# Mutations in a minibinder against the KH-like domain of Der

The target is the KH-like domain of the GTPase Der from Rhodopseudomonas palustris.

Target sequence: TRVSTAALNRWFEQAVAQNPPPAVAGRRLKLNYVTQTKARPPSFVVFCSRADAVPESYLRYLVNSLRGVFKLPGTPVRITLREKA

Starting binder sequence: SALDAADILDLLMQLSENGLKRSVDDIFGKYDESKFSPSGRRAYRIIRDRFAGNGEALERLANMSKDAIYDLHDRILEAAQ

Computed backbone of the complex, before any changes:
Amino acid sequence: TRVSTAALNRWFEQAVAQNPPPAVAGRRLKLNYVTQTKARPPSFVVFCSRADAVPESYLRYLVNSLRGVFKLPGTPVRITLREKA
Amino acid sequence: SALDAADILDLLMQLSENGLKRSVDDIFGKYDESKFSPSGRRAYRIIRDRFAGNGEALERLANMSKDAIYDLHDRILEAAQ
């Protein structure tokens, strides 16, 4: 399944706003945008300011939210992080 | 590869944010064209042909909303298939 980049980012902005990631050393993590890199299995890349600072539990939250919104129950979904260039 | 779409979006965002402020050649130089799949390479070249050396196109890109850039990204990937 392939999701348009605009729809994906509308979901992403709402998901982050509803449950912002924890601040690191008093600074907010910036989660910039997301794109889908593969359709099978659905694989996504989230661009961020500090990939190593994003907790695994937060990635799990994003996966569960994505799965629910785009109706992918039981589908192995991958989200990986890349630091913005 | 699986990272082509991410690199293409990142390239468009870099050009939108920095294309009028920095050398466009430096922006394109961040991406290794030889590591793209054939479709990814075509997408990269579409972007280069449209924006390299084209101040008017770079100005339009800099003024585009994020939603418009997301749509452009998807259209370029589709055209490159």
């Amino acid at each position: 399944t392939r999701v348009s980049t605009a729809a994906l980012n509308r979901w992403f902005e709402q998901a982050v706003a509803q449950n912002p990631p924890p601040a690191v050393a008093g600074r907010r993590l910036k989660l910039n945008y997301v794109t889908q890199t593969k359709a099978r299995p659905p694989s996504f890349v989230v661009f961020c300011s500090r990939a190593d600072a994003v907790p695994e539990s937060y990635l799990r939250y994003l996966v569960n939210s994505l799965r629910g919104v785009f109706k992918l129950p039981g589908t192995p979904v991958r989200i990986t992080l890349r630091e913005k260039a | 590869s699986a990272l082509d779409a991410a690199d293409i979006l990142d390239l468009l965002m870099q050009l939108s944010e920095n294309g009028l402020k920095r050398s466009v050649d430096d922006i394109f130089g961040k991406y290794d064209e030889s590591k793209f799949s054939p479709s990814g390479r075509r997408a990269y070249r579409i972007i280069r042909d449209r924006f390299a050396g084209n101040g008017e196109a770079l100005e339009r890109l800099a003024n585009m909303s994020k939603d418009a850039i997301y749509d452009l990204h998807d259209r370029i990937l589709e055209a490159a298939q």

All structures and binding effects described here are predicted by computation, and none has been measured.

## 1. Position 70

The predicted binding verdict for Y to Q at position 70 of the binder is much worse. In the starting design, this helix 5 tyrosine rests against target T5, A6, N9 and Y33 and hydrogen bonds to N9. With glutamine, the binder cannot be placed reliably on the target. Glutamine can still form hydrogen bonds, so the missing aromatic ring is a plausible cause.

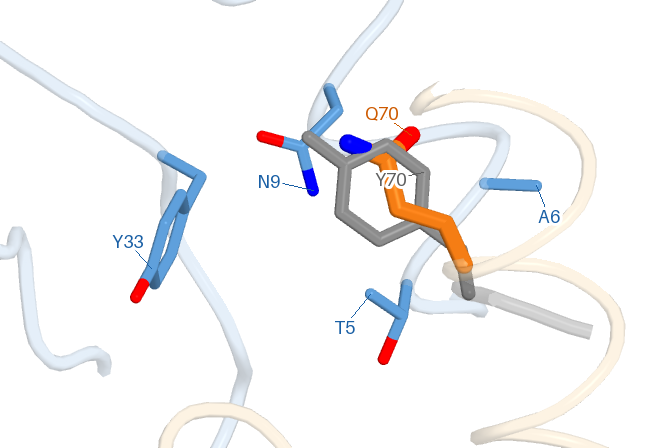
Y to Q at binder position 70, with the old side chain in gray, the new one in orange and target T5, A6, N9 and Y33 in blue. Each close-up shows one of several predicted models, with close polar atoms joined by dashes; the text follows the consensus of the predictions, so the two can differ.

## 2. Position 74

Predicted affinity after D to L at position 74 is greatly reduced. The helix 5 aspartate lies against target T5 and hydrogen bonds to both its side chain and its backbone. A leucine side chain can make neither bond, which may explain why no dependable binding arrangement emerges. The starting design remains the best so far.

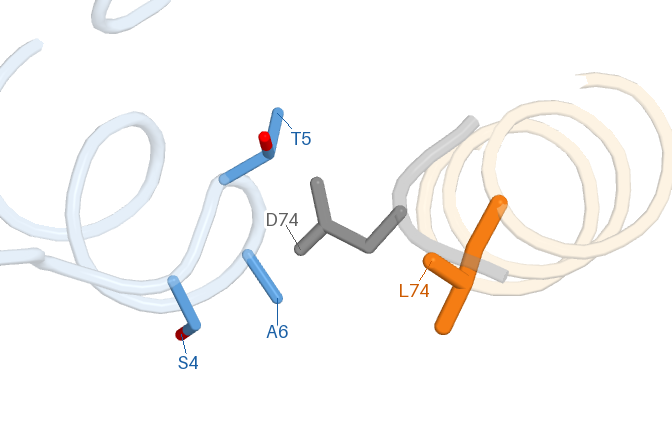
D to L at binder position 74, beside target S4, T5 and A6.

## 3. Position 26

According to the structural model, D to S at position 26 increases binding. The mutation removes a negative charge from helix 2, but neither residue has a lasting contact with the target, so the contacts do not explain the gain. This becomes the best design so far, and S26 is carried forward.

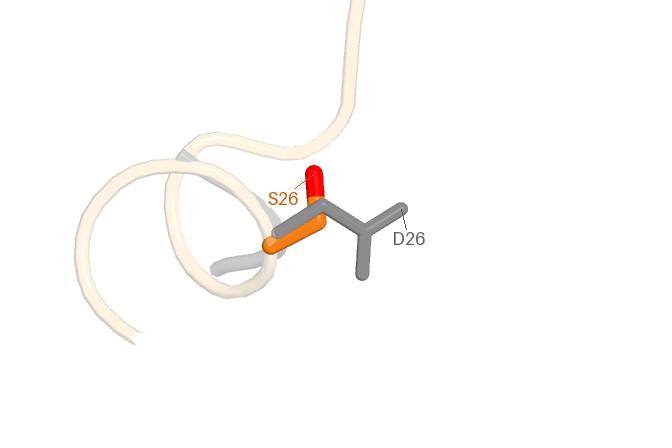
D to S at binder position 26, with no target residue near enough to draw.

## 4. Positions 5 and 17

For A to K at position 5 together with E to K at position 17, the predicted verdict is neutral. Both sit in helix 1. Binder A5 only grazes target T35 and Q36, whereas K5 brings a positive charge near target R2. Reversing the charge at position 17 removes a salt bridge to target K84, and binder Y70 also loses its packing against target Y33. These changes look unfavorable, so the contacts leave the tolerance unexplained. Neither mutation is kept.

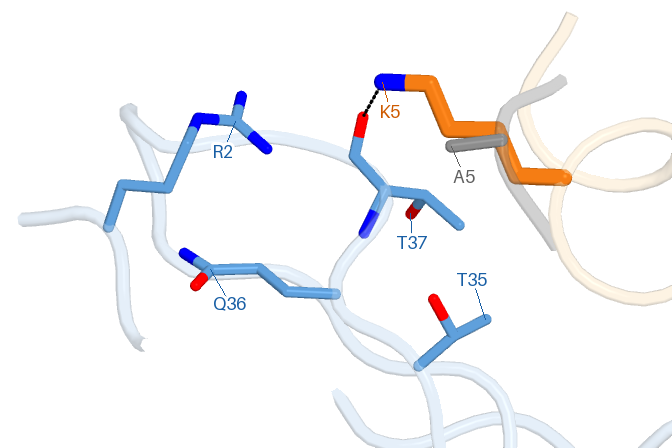
A to K at binder position 5, with target R2, T35, Q36 and T37.

## 5. Positions 30 and 70

With K to Y at position 30 and Y to N at position 70, predicted binding worsens sharply. In helix 2, binder Y30 settles against target A85, which lysine only brushed. In helix 5, binder N70 still meets target T5, A6 and N9, but lacks tyrosine's contact with Y33 and its hydrogen bond to N9. A need for the ring at position 70 would agree with design 1, although this pair does not isolate it. Both mutations are discarded.

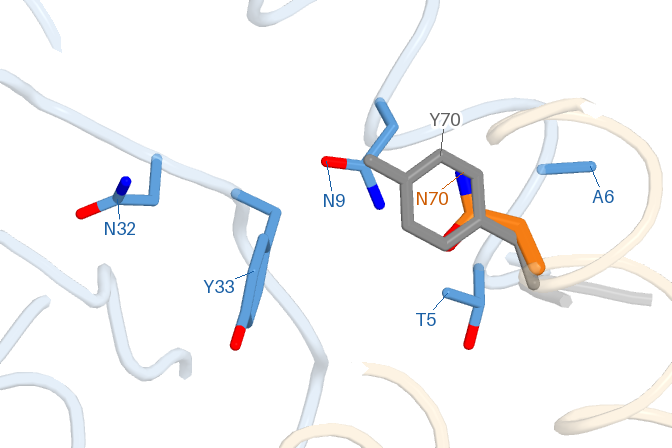
Y to N at binder position 70, with target T5, A6, N9, N32 and Y33.

## 6. Position 14

Computed affinity after Q to N at position 14 is improved. In the best design so far, this helix 1 glutamine makes only glancing contact with target K84 and A85, and the shorter asparagine just skims A85. Nearby, binder D10 gains a salt bridge to target K84. The benefit may therefore be indirect, with the smaller amide leaving room for that charge pair. N14 is carried forward alongside S26.

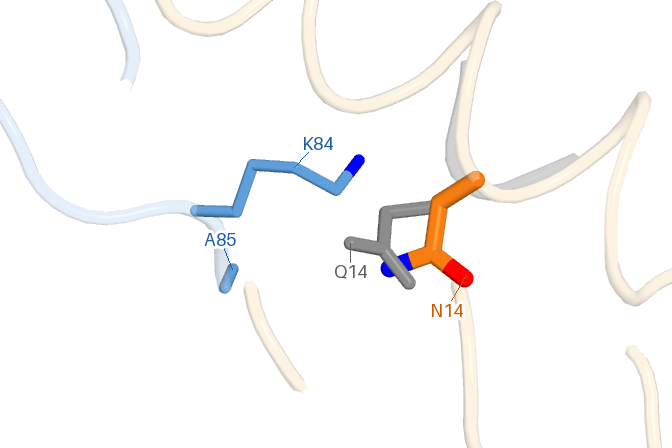
Q to N at binder position 14, near target K84 and A85.

## 7. Positions 9 and 70

In the model, L to R at position 9 combined with Y to N at position 70 greatly decreases binding. Binder L9, in helix 1, lies against target Y33 and T35, while binder Y70 covers target T5, A6, N9 and Y33. The mutated binder has no reliable placement. Adding charge and removing a ring around target Y33 probably disrupts packing, but the share of each mutation is unknown. Neither is retained.

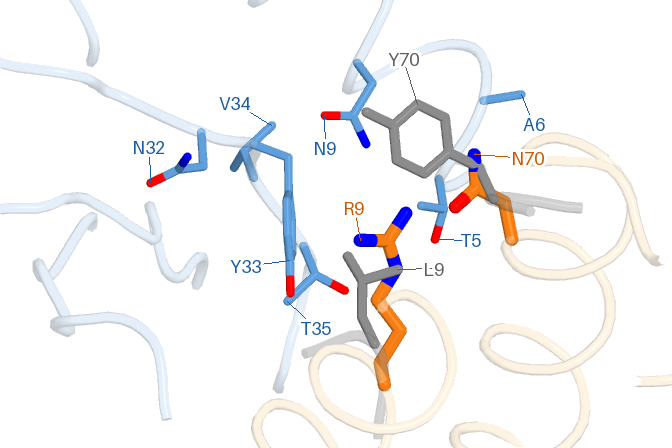
Y to N at binder position 70 and L to R at position 9, with target T5, A6, N9, N32, Y33, V34 and T35.

## 8. Position 10

For D to L at position 10, the computed verdict is strongly unfavorable. This helix 1 aspartate hydrogen bonds to target Y33 and the backbone of A85, forms a salt bridge with K84 and rests against F47. Leucine touches F47 and K84 but makes none of the polar interactions, a likely reason for the decline. Binder K30 and Y31 also lose their packing against target A85. D10 stays.

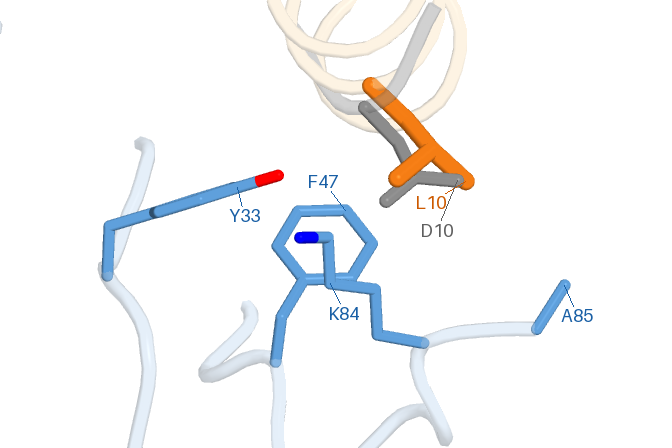
D to L at binder position 10, among target Y33, F47, K84 and A85.

## 9. Positions 10 and 59

With D to E at position 10 and E to K at position 59, the predicted binding verdict is worse. Binder E10 keeps contact with target F47 and the backbone bond to A85, but loses the interactions with Y33 and K84. Position 59, in helix 4, has no stable target contact before or after.

Elsewhere, binder K30 and Y31 lose their hold on target A85, and binder H73 moves its hydrogen bond from target T5 to T35 while leaning against T5. Glutamate may be too long for the site despite its matching charge, although an effect of K59 cannot be excluded. The pair is dropped.

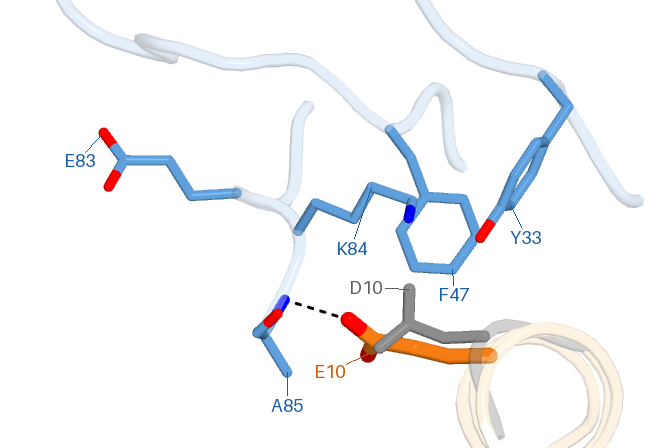
D to E at binder position 10, with target Y33, F47, E83, K84 and A85.

## 10. Position 28

Expected affinity after F to L at position 28 is essentially unchanged. Neither hydrophobic side chain engages the target from this helix 2 position. Binder H73 again rests against target T5 and switches its hydrogen bond from T5 to T35, which suggests that this rearrangement alone is worth little. The best design so far keeps F28.

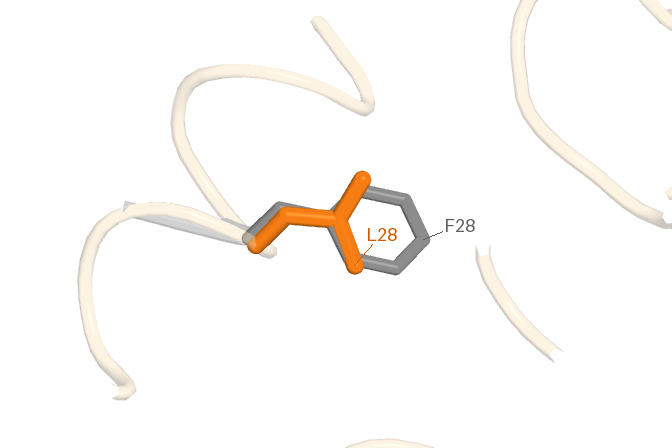
F to L at binder position 28, with no target residue within drawing range.

## 11. Position 4

According to the model, D to Q at position 4 leaves binding about the same. The aspartate, in the loop before helix 1, contacts target T37 and forms a salt bridge with R82, whereas neutral glutamine only grazes R82. Binder Y70 also loses its packing against target Y33. The salt bridge appears dispensable, perhaps because binder D7 also pairs with target R82. The mutation is not kept.

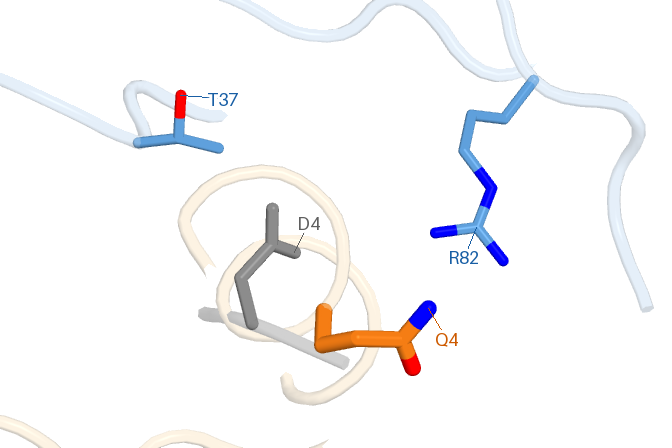
D to Q at binder position 4, beside target T37 and R82.

## 12. Position 7

For D to Y at position 7, the modelled verdict is neutral. This helix 1 position trades its salt bridge with target R82 for packing against F47, R82 and A85 and a hydrogen bond to the backbone of E83. Binder D4 also loses its bridge to target R82, while binder L9 and Y70 lose packing against target T35 and Y33, respectively. The tyrosine's new contacts plausibly offset these losses. D7 is retained.

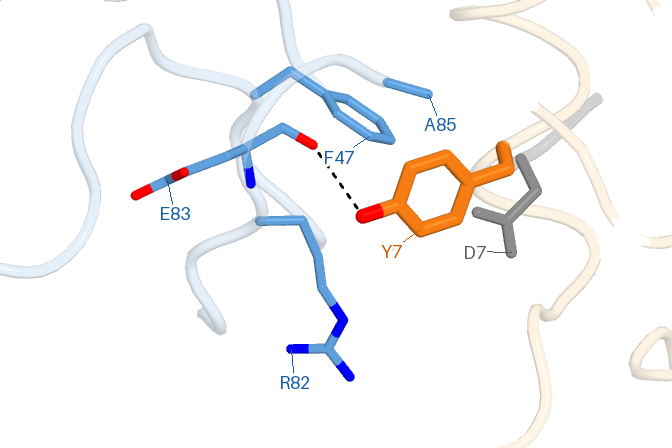
D to Y at binder position 7, with target F47, R82, E83 and A85.

## 13. Position 30

With K to Q at position 30, predicted binding worsens. In the best design so far, this helix 2 lysine lies against target A85, which glutamine scarcely reaches. Lysine's greater length, and possibly its positive charge, may suit this end of the target chain. K30 stays.

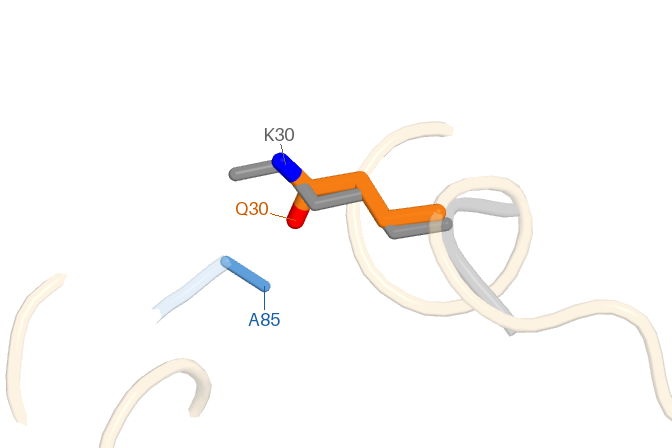
K to Q at binder position 30, near target A85.

## 14. Position 4

Modelled affinity after D to L at position 4 is about unchanged. Leucine gives up the loop's contacts with target T37 and R82 and forms no lasting replacement. The salt bridge from binder D10 to target K84 and the packing of binder Y70 against target Y33 also disappear. As with glutamine, the result suggests that position 4 contributes little. Leucine is not carried forward.

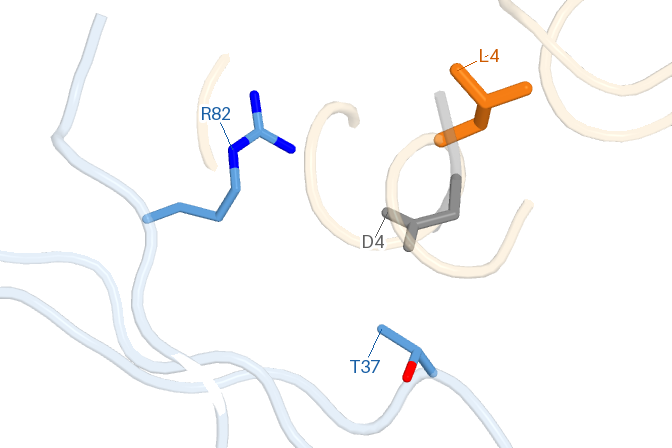
D to L at binder position 4, with target T37 and R82.

## 15. Position 31

The structural model indicates that Y to I at position 31 decreases binding. The tyrosine, in the loop after helix 2, rests against target A85. Isoleucine has no persistent target contact, and neighboring binder K30 loses its packing against A85 too. The shorter, branched side chain probably cannot span the same gap, and Y31 is kept.

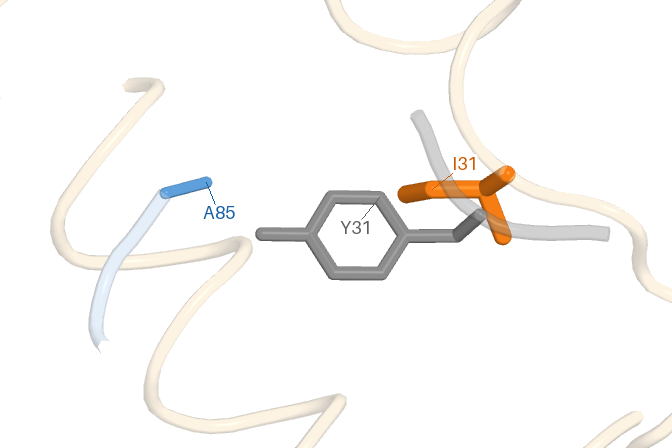
Y to I at binder position 31, shown with target A85.

## 16. Position 10

For D to Y at position 10, the predicted verdict is strongly unfavorable. Tyrosine lies against target F47 and K84 and preserves the backbone bond to A85, but lacks aspartate's hydrogen bond to Y33 and salt bridge to K84. Binder K30 and Y31 again lose their packing against target A85. A bulky ring seems a poor substitute for the compact carboxylate even when it carries a hydroxyl, and it is discarded.

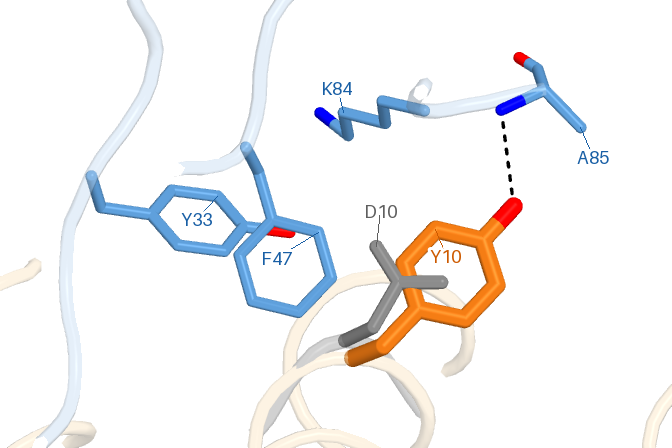
D to Y at binder position 10, among target Y33, F47, K84 and A85.

## 17. Position 10

With D to F at position 10, computed binding is far worse. Like leucine, phenylalanine contacts target F47 and K84 without any of aspartate's polar bonds, and binder K30 and Y31 no longer rest on target A85. Hydrophobic contact apparently cannot replace the polar network, so the best design so far is unchanged.

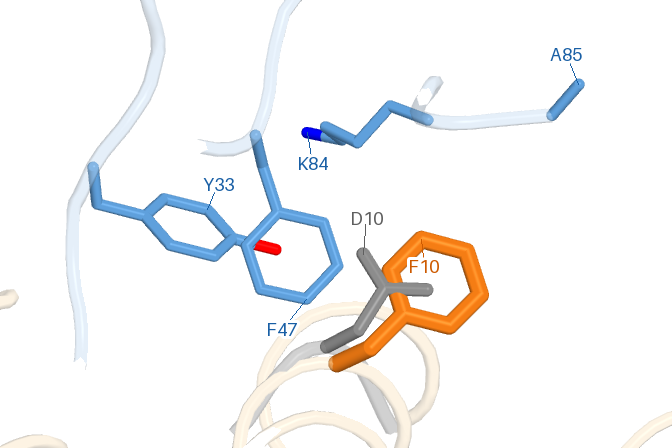
D to F at binder position 10, with target Y33, F47, K84 and A85.

## 18. Positions 69 and 75

Predicted affinity after I to V at position 69 and R to E at position 75 is improved. Neither helix 5 position has a sustained target contact before or after. However, binder D67 gains a salt bridge to target R10, and binder H73 settles against target T5 while moving its hydrogen bond to T35. The H73 shift brings no gain in design 10, so the new salt bridge is the likelier explanation. The mutations may act by adjusting the helix or its charge, but neither can be credited alone. Both are kept.

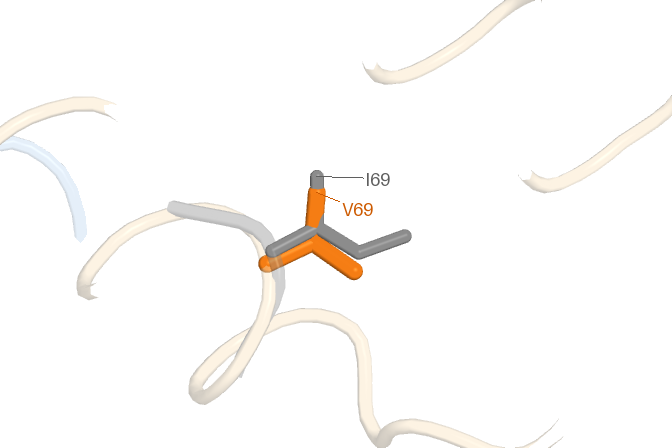
I to V at binder position 69, with no target residue close enough to show.

## The best design and what the target favors

Design 18 is the best overall, with predicted binding far better than that of the starting design and a confidently modelled interface. It carries Q to N at position 14, D to S at position 26, I to V at position 69 and R to E at position 75.

Final binder sequence: SALDAADILDLLMNLSENGLKRSVDSIFGKYDESKFSPSGRRAYRIIRDRFAGNGEALERLANMSKDAVYDLHDEILEAAQ

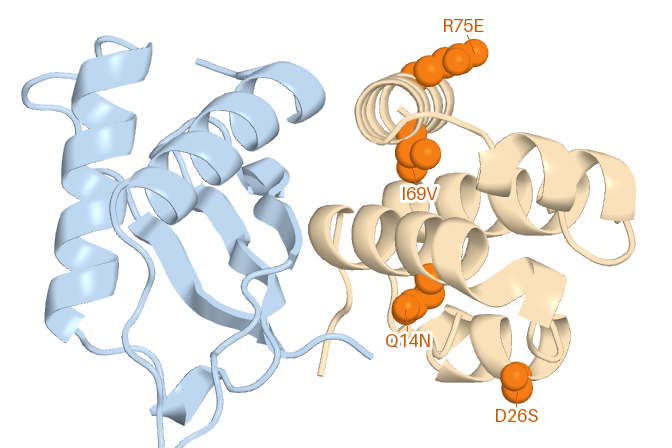
The whole final complex, with the target in pale blue, the binder in pale orange and side chains that differ from the start as orange spheres.

In helix 1, the predictions favor a short, acidic side chain at position 10, where aspartate engages target Y33, F47, K84 and A85. Leucine, phenylalanine and tyrosine all fare far worse, and glutamate fares worse within a pair of mutations. The whole network seems to matter, since design 14 tolerates losing the salt bridge. Nearby, the predictions prefer a long lysine at binder position 30 and an aromatic tyrosine at 31, both against target A85. Binder A6, L9 and M13 supply hydrophobic contact with the target's strands, and N14 ends up hydrogen bonded to target K84, although these contacts are not tested individually.

In helix 5, the predictions favor a large aromatic residue at position 70, against target T5, A6 and N9, and a hydrogen bond acceptor such as aspartate at 74, facing target T5. An acid at binder position 67 that reaches target R10 may add to this. The acids at binder positions 4, 7 and 17 appear more replaceable.

Overall, the predictions favor preserving binder D10, K30, Y31, Y70 and D74 while varying positions at or beyond the rim of the interface, where all the retained mutations lie. They argue against hydrophobic or bulky residues at 10, leucine at 74, shorter side chains at 30 and 31, and small amides at 70.